The target was a methylated-DNA-[protein]-cysteine S-methyltransferase DNA binding domain-containing protein from unclassified Hyphomicrobiales, with this sequence: MSDKKSWIEKLKSARPHEVTKAPMPIGGAKKGDRLLIPSPQILEDEIRAIPEGQSRDIEQLRATLAAKFGAVATCPIATGIQLRAVAEAAYESLGAGATLQDIAPFWRVLDGSEPITRKLSCGPEFITRRRAFEGVETIDPVIDEEAARRERYNSKSLWA

The starting design was a 73-residue minibinder: MSSEDIKEFFEELRQSKDEDARDIADFIAQLIEFLDFDEDDLAEDFEEMLEQFLQVFPGPSEIARILREFLNR

The site on the target combined a hydrophobic surface, including Met24, Leu35, Ile37, Ile77 and Ile81, with basic residues such as Lys4, Lys31 and Arg84. The binder met it mainly through its second and third helices. All structures and binding outcomes here were computed, and none was checked by experiment. Each mutant was compared with the working design, the best found up to that point.

The first mutant, D41E, was predicted to bind on par with the starting design. Asp41, in a binder loop, formed a salt bridge with the target's Lys4. The longer glutamate kept that bridge and also lay against the lysine, but aspartate was retained.

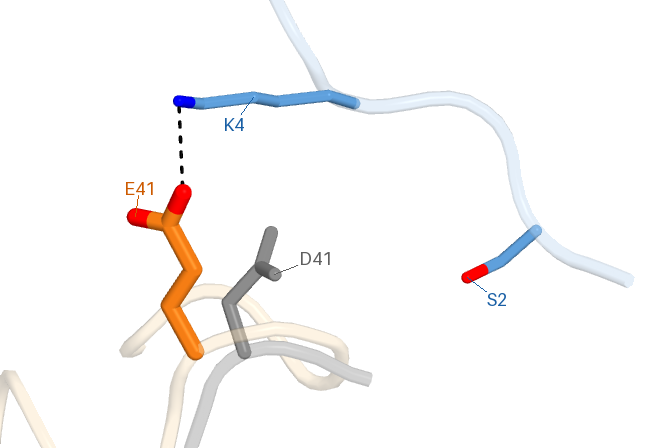
D41E beside target Ser2 and Lys4, with the old side chain gray, the new one orange and target residues blue. Here and below, any dashes link polar atoms that lie close in one sampled model; the text goes by what most predictions agree on, which may be fewer bonds.

F34M left predicted binding about as it was and was not adopted. On the binder's second helix, Phe34 rested against target Arg15, Pro16, Glu18 and Ile37. Methionine kept Glu18 and Ile37 and traded the others for His17, apparently an adequate exchange in this background.

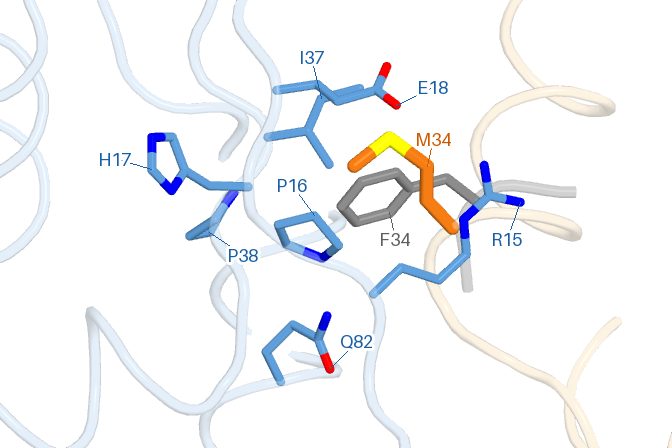
F34M with target Arg15 through Glu18, Ile37 and Pro38.

The model estimated that L31F diminished binding. Leu31, also on the second helix, sat against target Ile37 and Ile77. Phenylalanine kept both and reached Cys75 and Ala78 too, so a flat, rigid ring may have fitted less well despite touching more.

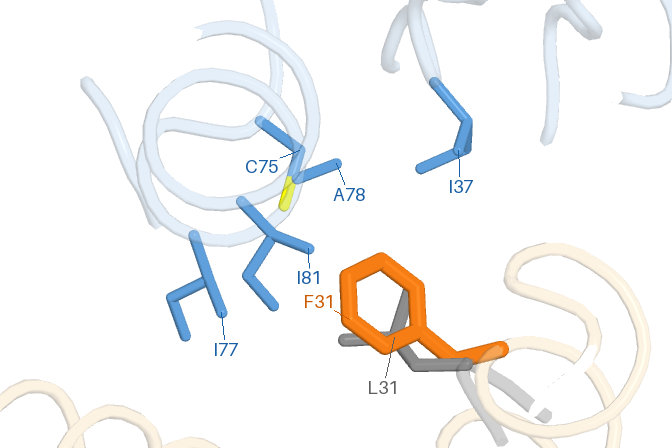
L31F among target Ile37, Cys75, Ile77, Ala78 and Ile81.

Computed binding was also weaker for L31A than for the working design. Alanine made no lasting contact, and the binder shifted: its Phe27 left target Leu35 and met Ile77, while its Glu48 met Ile81. Leucine's bulk probably helped to seat the helix, and it stayed.

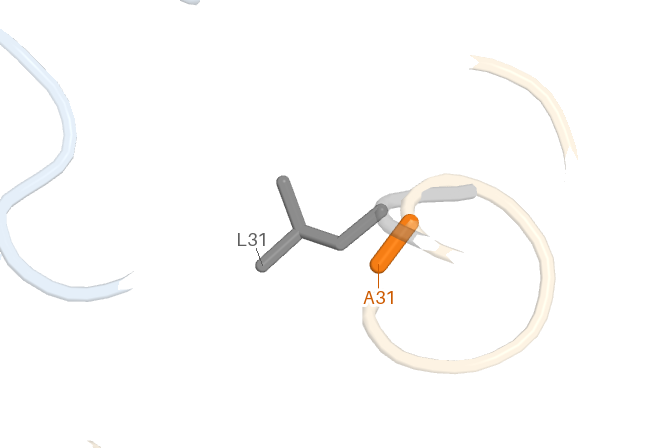
L31A, with the old binder laid onto the new pose and no target residue near enough to draw.

D36G strengthened predicted binding and entered the working design. Neither aspartate nor glycine held a steady contact from this binder loop, so contacts did not explain the gain. Glycine permits backbone angles that other residues disfavor and may have eased the turn after the second helix.

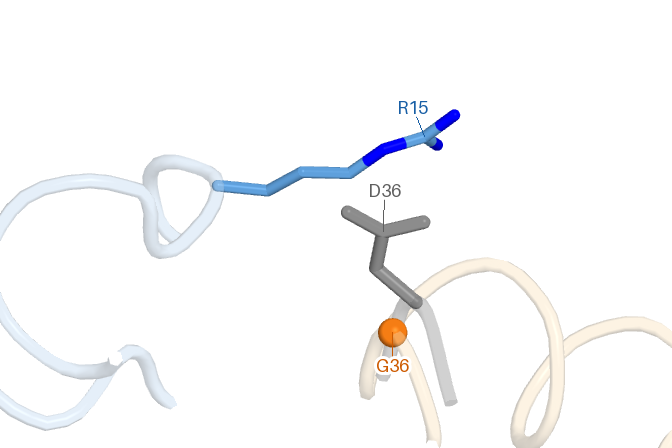
D36G near target Arg15.

By the model's estimate, L31W greatly diminished binding. Where leucine had nestled against target Ile37 and Ile77, tryptophan left the binder without a reliable placement. As with phenylalanine, an aromatic ring seemed ill suited to this space.

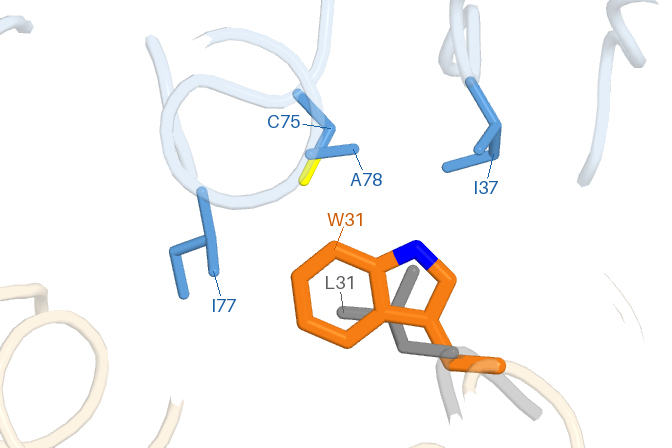
L31W with target Ile37, Cys75, Ile77 and Ala78.

The F27E mutant had far weaker predicted binding than the working design, and it too could not be placed with confidence. Phe27, on the binder's second helix, had covered target Pro23, Leu35, Ile37 and Cys75. Glutamate would remove that nonpolar cover and bring a charge to a surface offering little compensation for lost water.

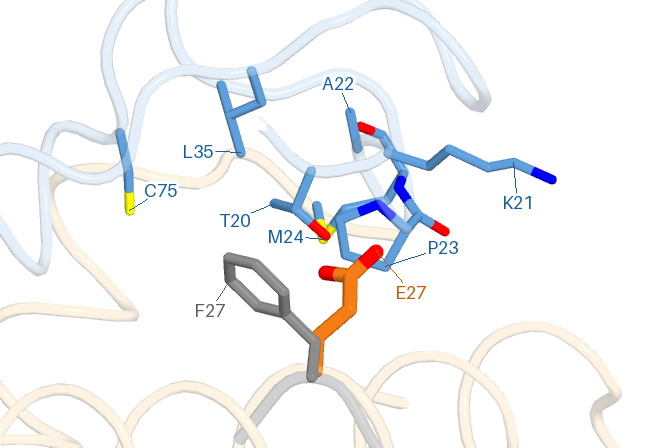
F27E laid onto the earlier design's pose, near target Pro23, Met24, Leu35 and Cys75.

The computed effect of M49L was to strengthen binding, and it was carried forward with D36G. Both side chains touched target Ile81 from the binder's third helix, and with leucine present, neighboring Glu48 did so as well. The branched, less flexible leucine may have made a firmer seat for the isoleucine.

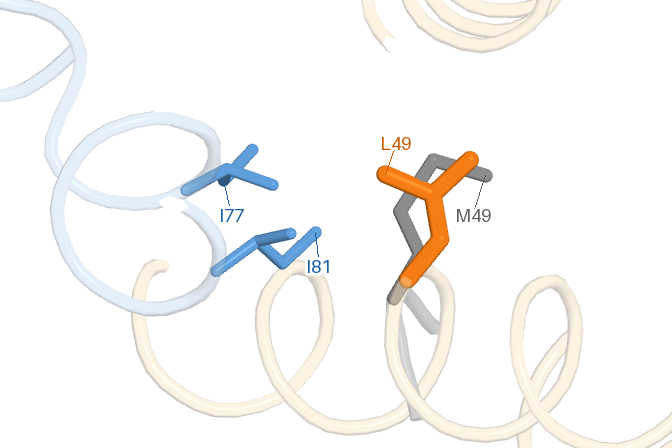
M49L beside target Ile77 and Ile81.

The model found little change in binding with L35M, so leucine remained. At the end of the binder's second helix, methionine preserved leucine's contacts with target Ile81 and Gln82 and added Ala78. Elsewhere, binder Phe57 gained Ile26 while Glu48 lost Ile81, changes that may have balanced out.

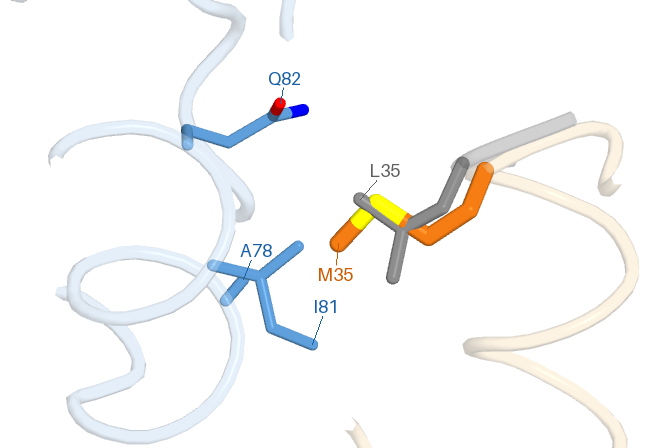
L35M with target Ala78, Ile81 and Gln82.

For D38E, predicted binding was on par with that of the working design, which kept aspartate. Asp38, in a binder loop, only grazed target Lys5 and Lys10, whereas glutamate lay along Lys5 and formed a salt bridge with it. Exposed ion pairs compete with water, which may explain the lack of benefit.

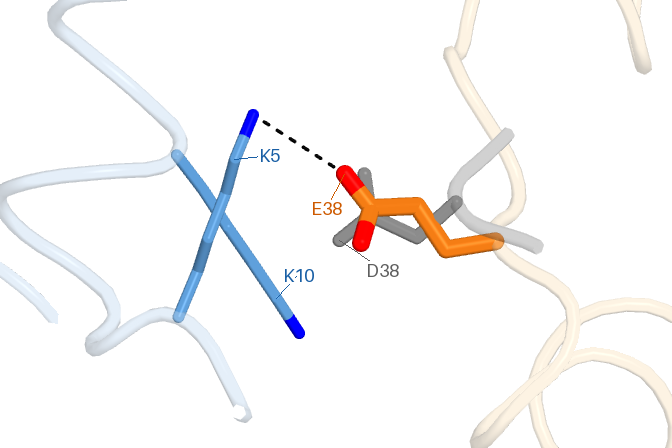
D38E with target Lys5 and Lys10.

F53A strengthened binding in the prediction and joined the working design. Phe53, on the binder's third helix, had touched target Met24 and Ile77, and alanine kept only Ile77. However, binder Asp20 now lay against Met24, Phe57 reached Ile26, and Glu19 took over Asp20's salt bridge to Lys31. Removing the ring plausibly let the surrounding surfaces settle together.

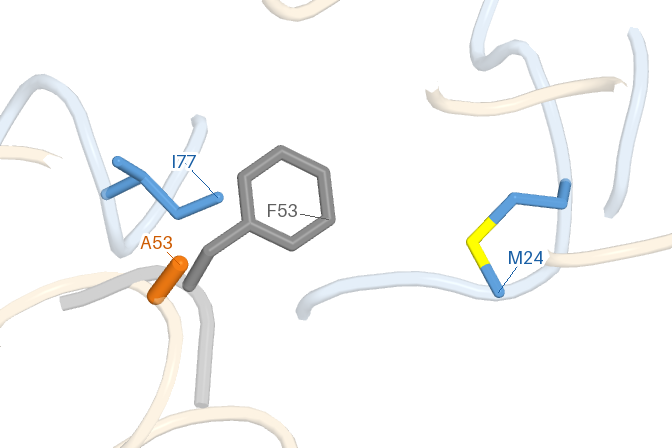
F53A beside target Met24 and Ile77.

The model estimated that G59N diminished binding, and glycine was kept. Neither residue steadily touched the target from this binder loop, so any effect was presumably indirect. The Lys31 bridge reverted from binder Glu19 to Asp20, Asp20 lost Met24, and Gln55 lost Pro115. New contacts from binder Gln30 to Thr20 and Val56 to Ile26 apparently did not compensate.

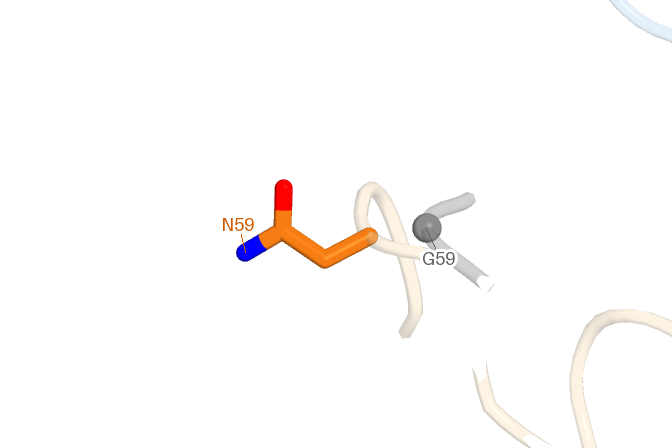
G59N, with no target residue near enough to draw.

Q30M likewise had weaker computed binding than the working design. On the binder's second helix, glutamine merely brushed target Thr20, while methionine reached Ile37 and binder Val56 gained Ile26. Yet the Lys31 bridge again reverted to Asp20, which lost Met24, and binder Glu48 no longer lay along Arg84. The added hydrophobic contact may have come at the expense of the wider fit.

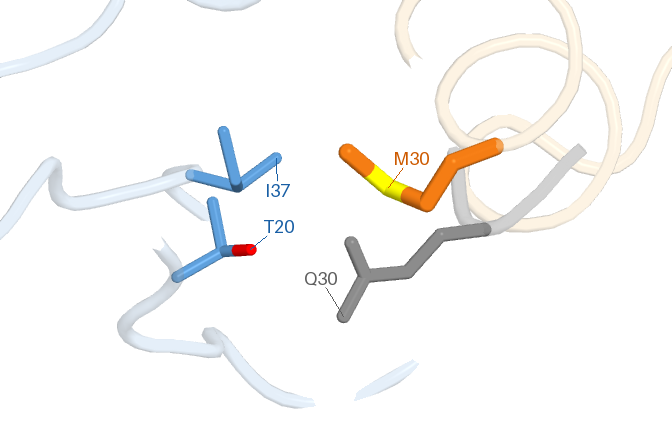
Q30M with target Thr20 and Ile37.

D23E left predicted binding essentially unchanged and was set aside. Either acid on the binder's second helix bridged to target Lys31, with glutamate leaning on Pro23 instead of Met24. Binder Gln30 also gained a hydrogen bond to Thr20. The flexible lysine seemed to accommodate either length.

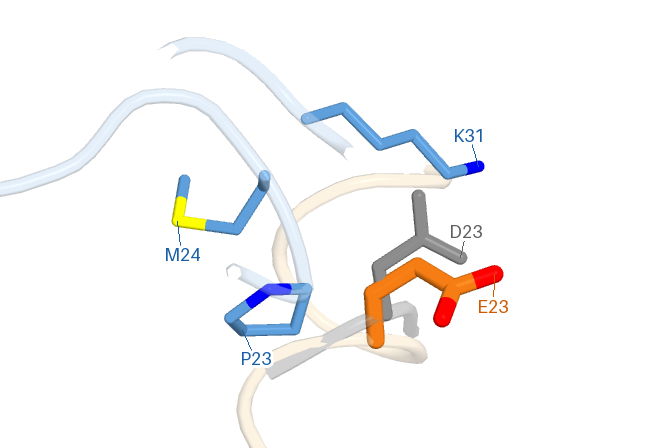
D23E with target Pro23, Met24 and Lys31.

According to the model, L31Y sharply diminished binding. Tyrosine kept leucine's contact with target Ile37 and added Cys75 and Ala78, but lost Ile77. Although binder Val56 picked up Ile77 and Glu48 bridged to Lys119, Asp20 lost Met24, Phe34 lost Glu18, and Asp41 lost a bridge to Lys10. Taken together, the substitutions at position 31 suggested a space that alanine underfilled and aromatic rings overcrowded.

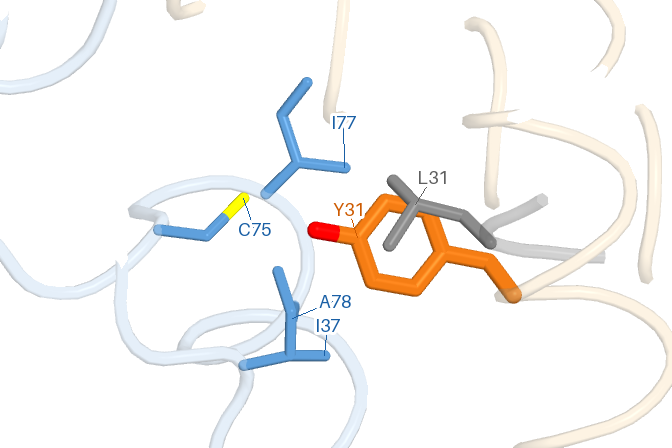
L31Y among target Ile37, Cys75, Ile77 and Ala78.

The E48Y mutant was predicted to bind about as well as the working design and was not retained. Glu48, on the binder's third helix, touched target Ile81 and formed a salt bridge with Arg84. Tyrosine stayed against both, reached Lys119 and hydrogen-bonded to the Gly80 backbone. Binder Glu44 took up the bridge to Arg84, perhaps offsetting the lost charge.

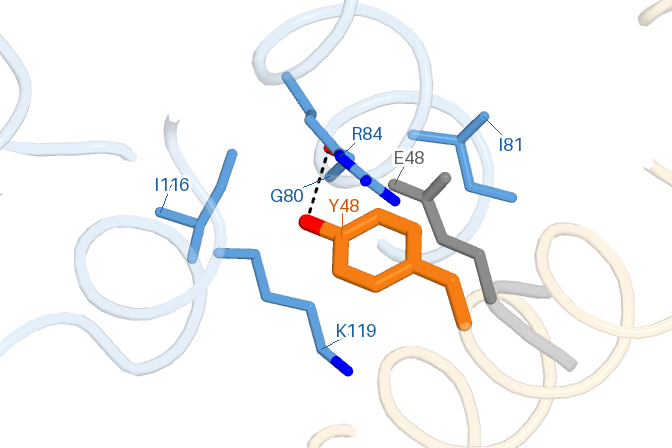
E48Y with target Gly80, Ile81, Arg84, Ile116 and Lys119.

F34M, now made alongside D36G/M49L/F53A, weakened predicted binding. In this background the binder's Phe34 spanned target Arg15 through Glu18, Ile37 and Pro38, and methionine held only Glu18 and Ile37. Among other shifts, binder Glu33 gained a backbone hydrogen bond to Arg15, while Glu19 lost Lys31 and Asp20 lost Met24. The once tolerated substitution probably cost more now that the ring covered more surface, and phenylalanine stayed.

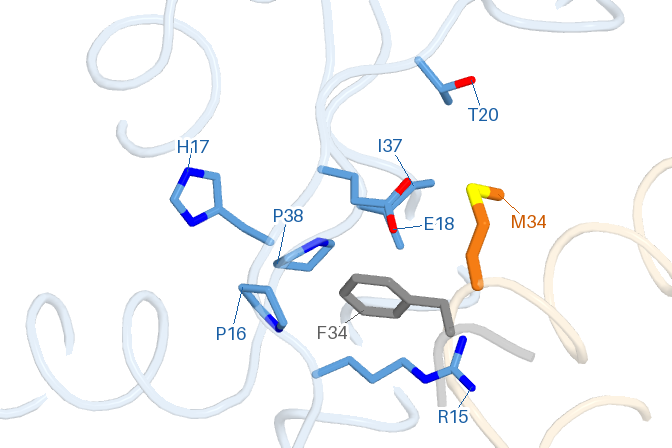
F34M with target Arg15 through Glu18, Thr20, Ile37 and Pro38.

The model estimated that D41N did not appreciably change binding, and aspartate was kept. The binder's Asp41 by now lay against target Lys4 and bridged to Lys10, whereas neutral asparagine only skimmed Lys4. Together with D41E, this suggested that the loop's ion pair contributed little.

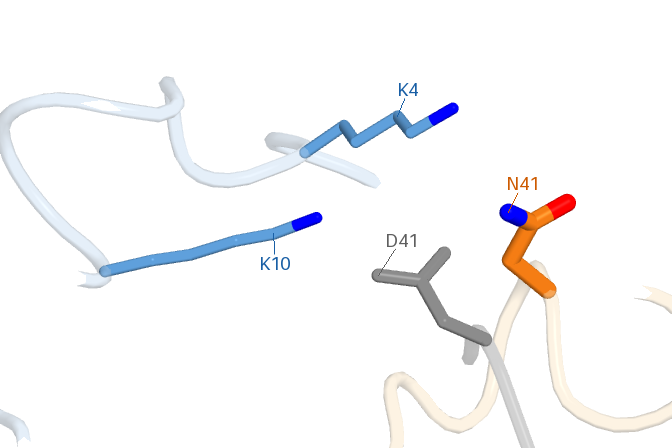
D41N with target Lys4 and Lys10.

The best design overall was D36G/M49L/F53A, which had a confidently modelled interface and far stronger predicted binding than the starting design: MSSEDIKEFFEELRQSKDEDARDIADFIAQLIEFLGFDEDDLAEDFEELLEQALQVFPGPSEIARILREFLNR

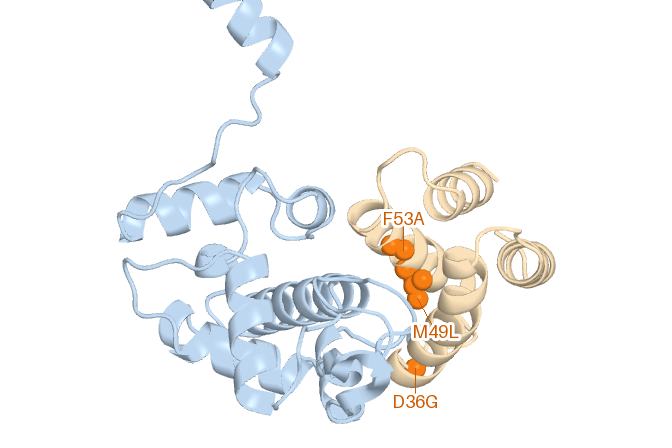
The final complex, with the target pale blue, the binder pale orange and side chains that differ from the start as orange spheres.

Against this target, the predictions favored a closely fitted hydrophobic center. On the binder's second helix, that meant Phe27 over target Pro23, Leu35, Ile37 and Cys75, and a medium-sized aliphatic residue, Leu31, against Ile37 and Ile77. Phenylalanine was the safer choice at position 34, beside the target's Arg15 through Glu18, while leucine or methionine served at 35. On the third helix, the predictions preferred leucine at 49 against target Ile81 and the small alanine at 53 against Ile77. They also favored glycine at loop positions 36 and 59, although neither steadily touched the target.

Around this center, the binder's acidic residues paired with target Lys4, Lys10, Lys31, Arg84 and Lys119, but the tested changes at binder positions 23, 38, 41 and 48 made little predicted difference. The predictions argued chiefly against an acid at 27, against alanine or an aromatic ring at 31, and against methionine at 30. Additional contacts alone were a poor guide, and modelled binding appeared to depend more on how well each side chain let the rest of the interface fit.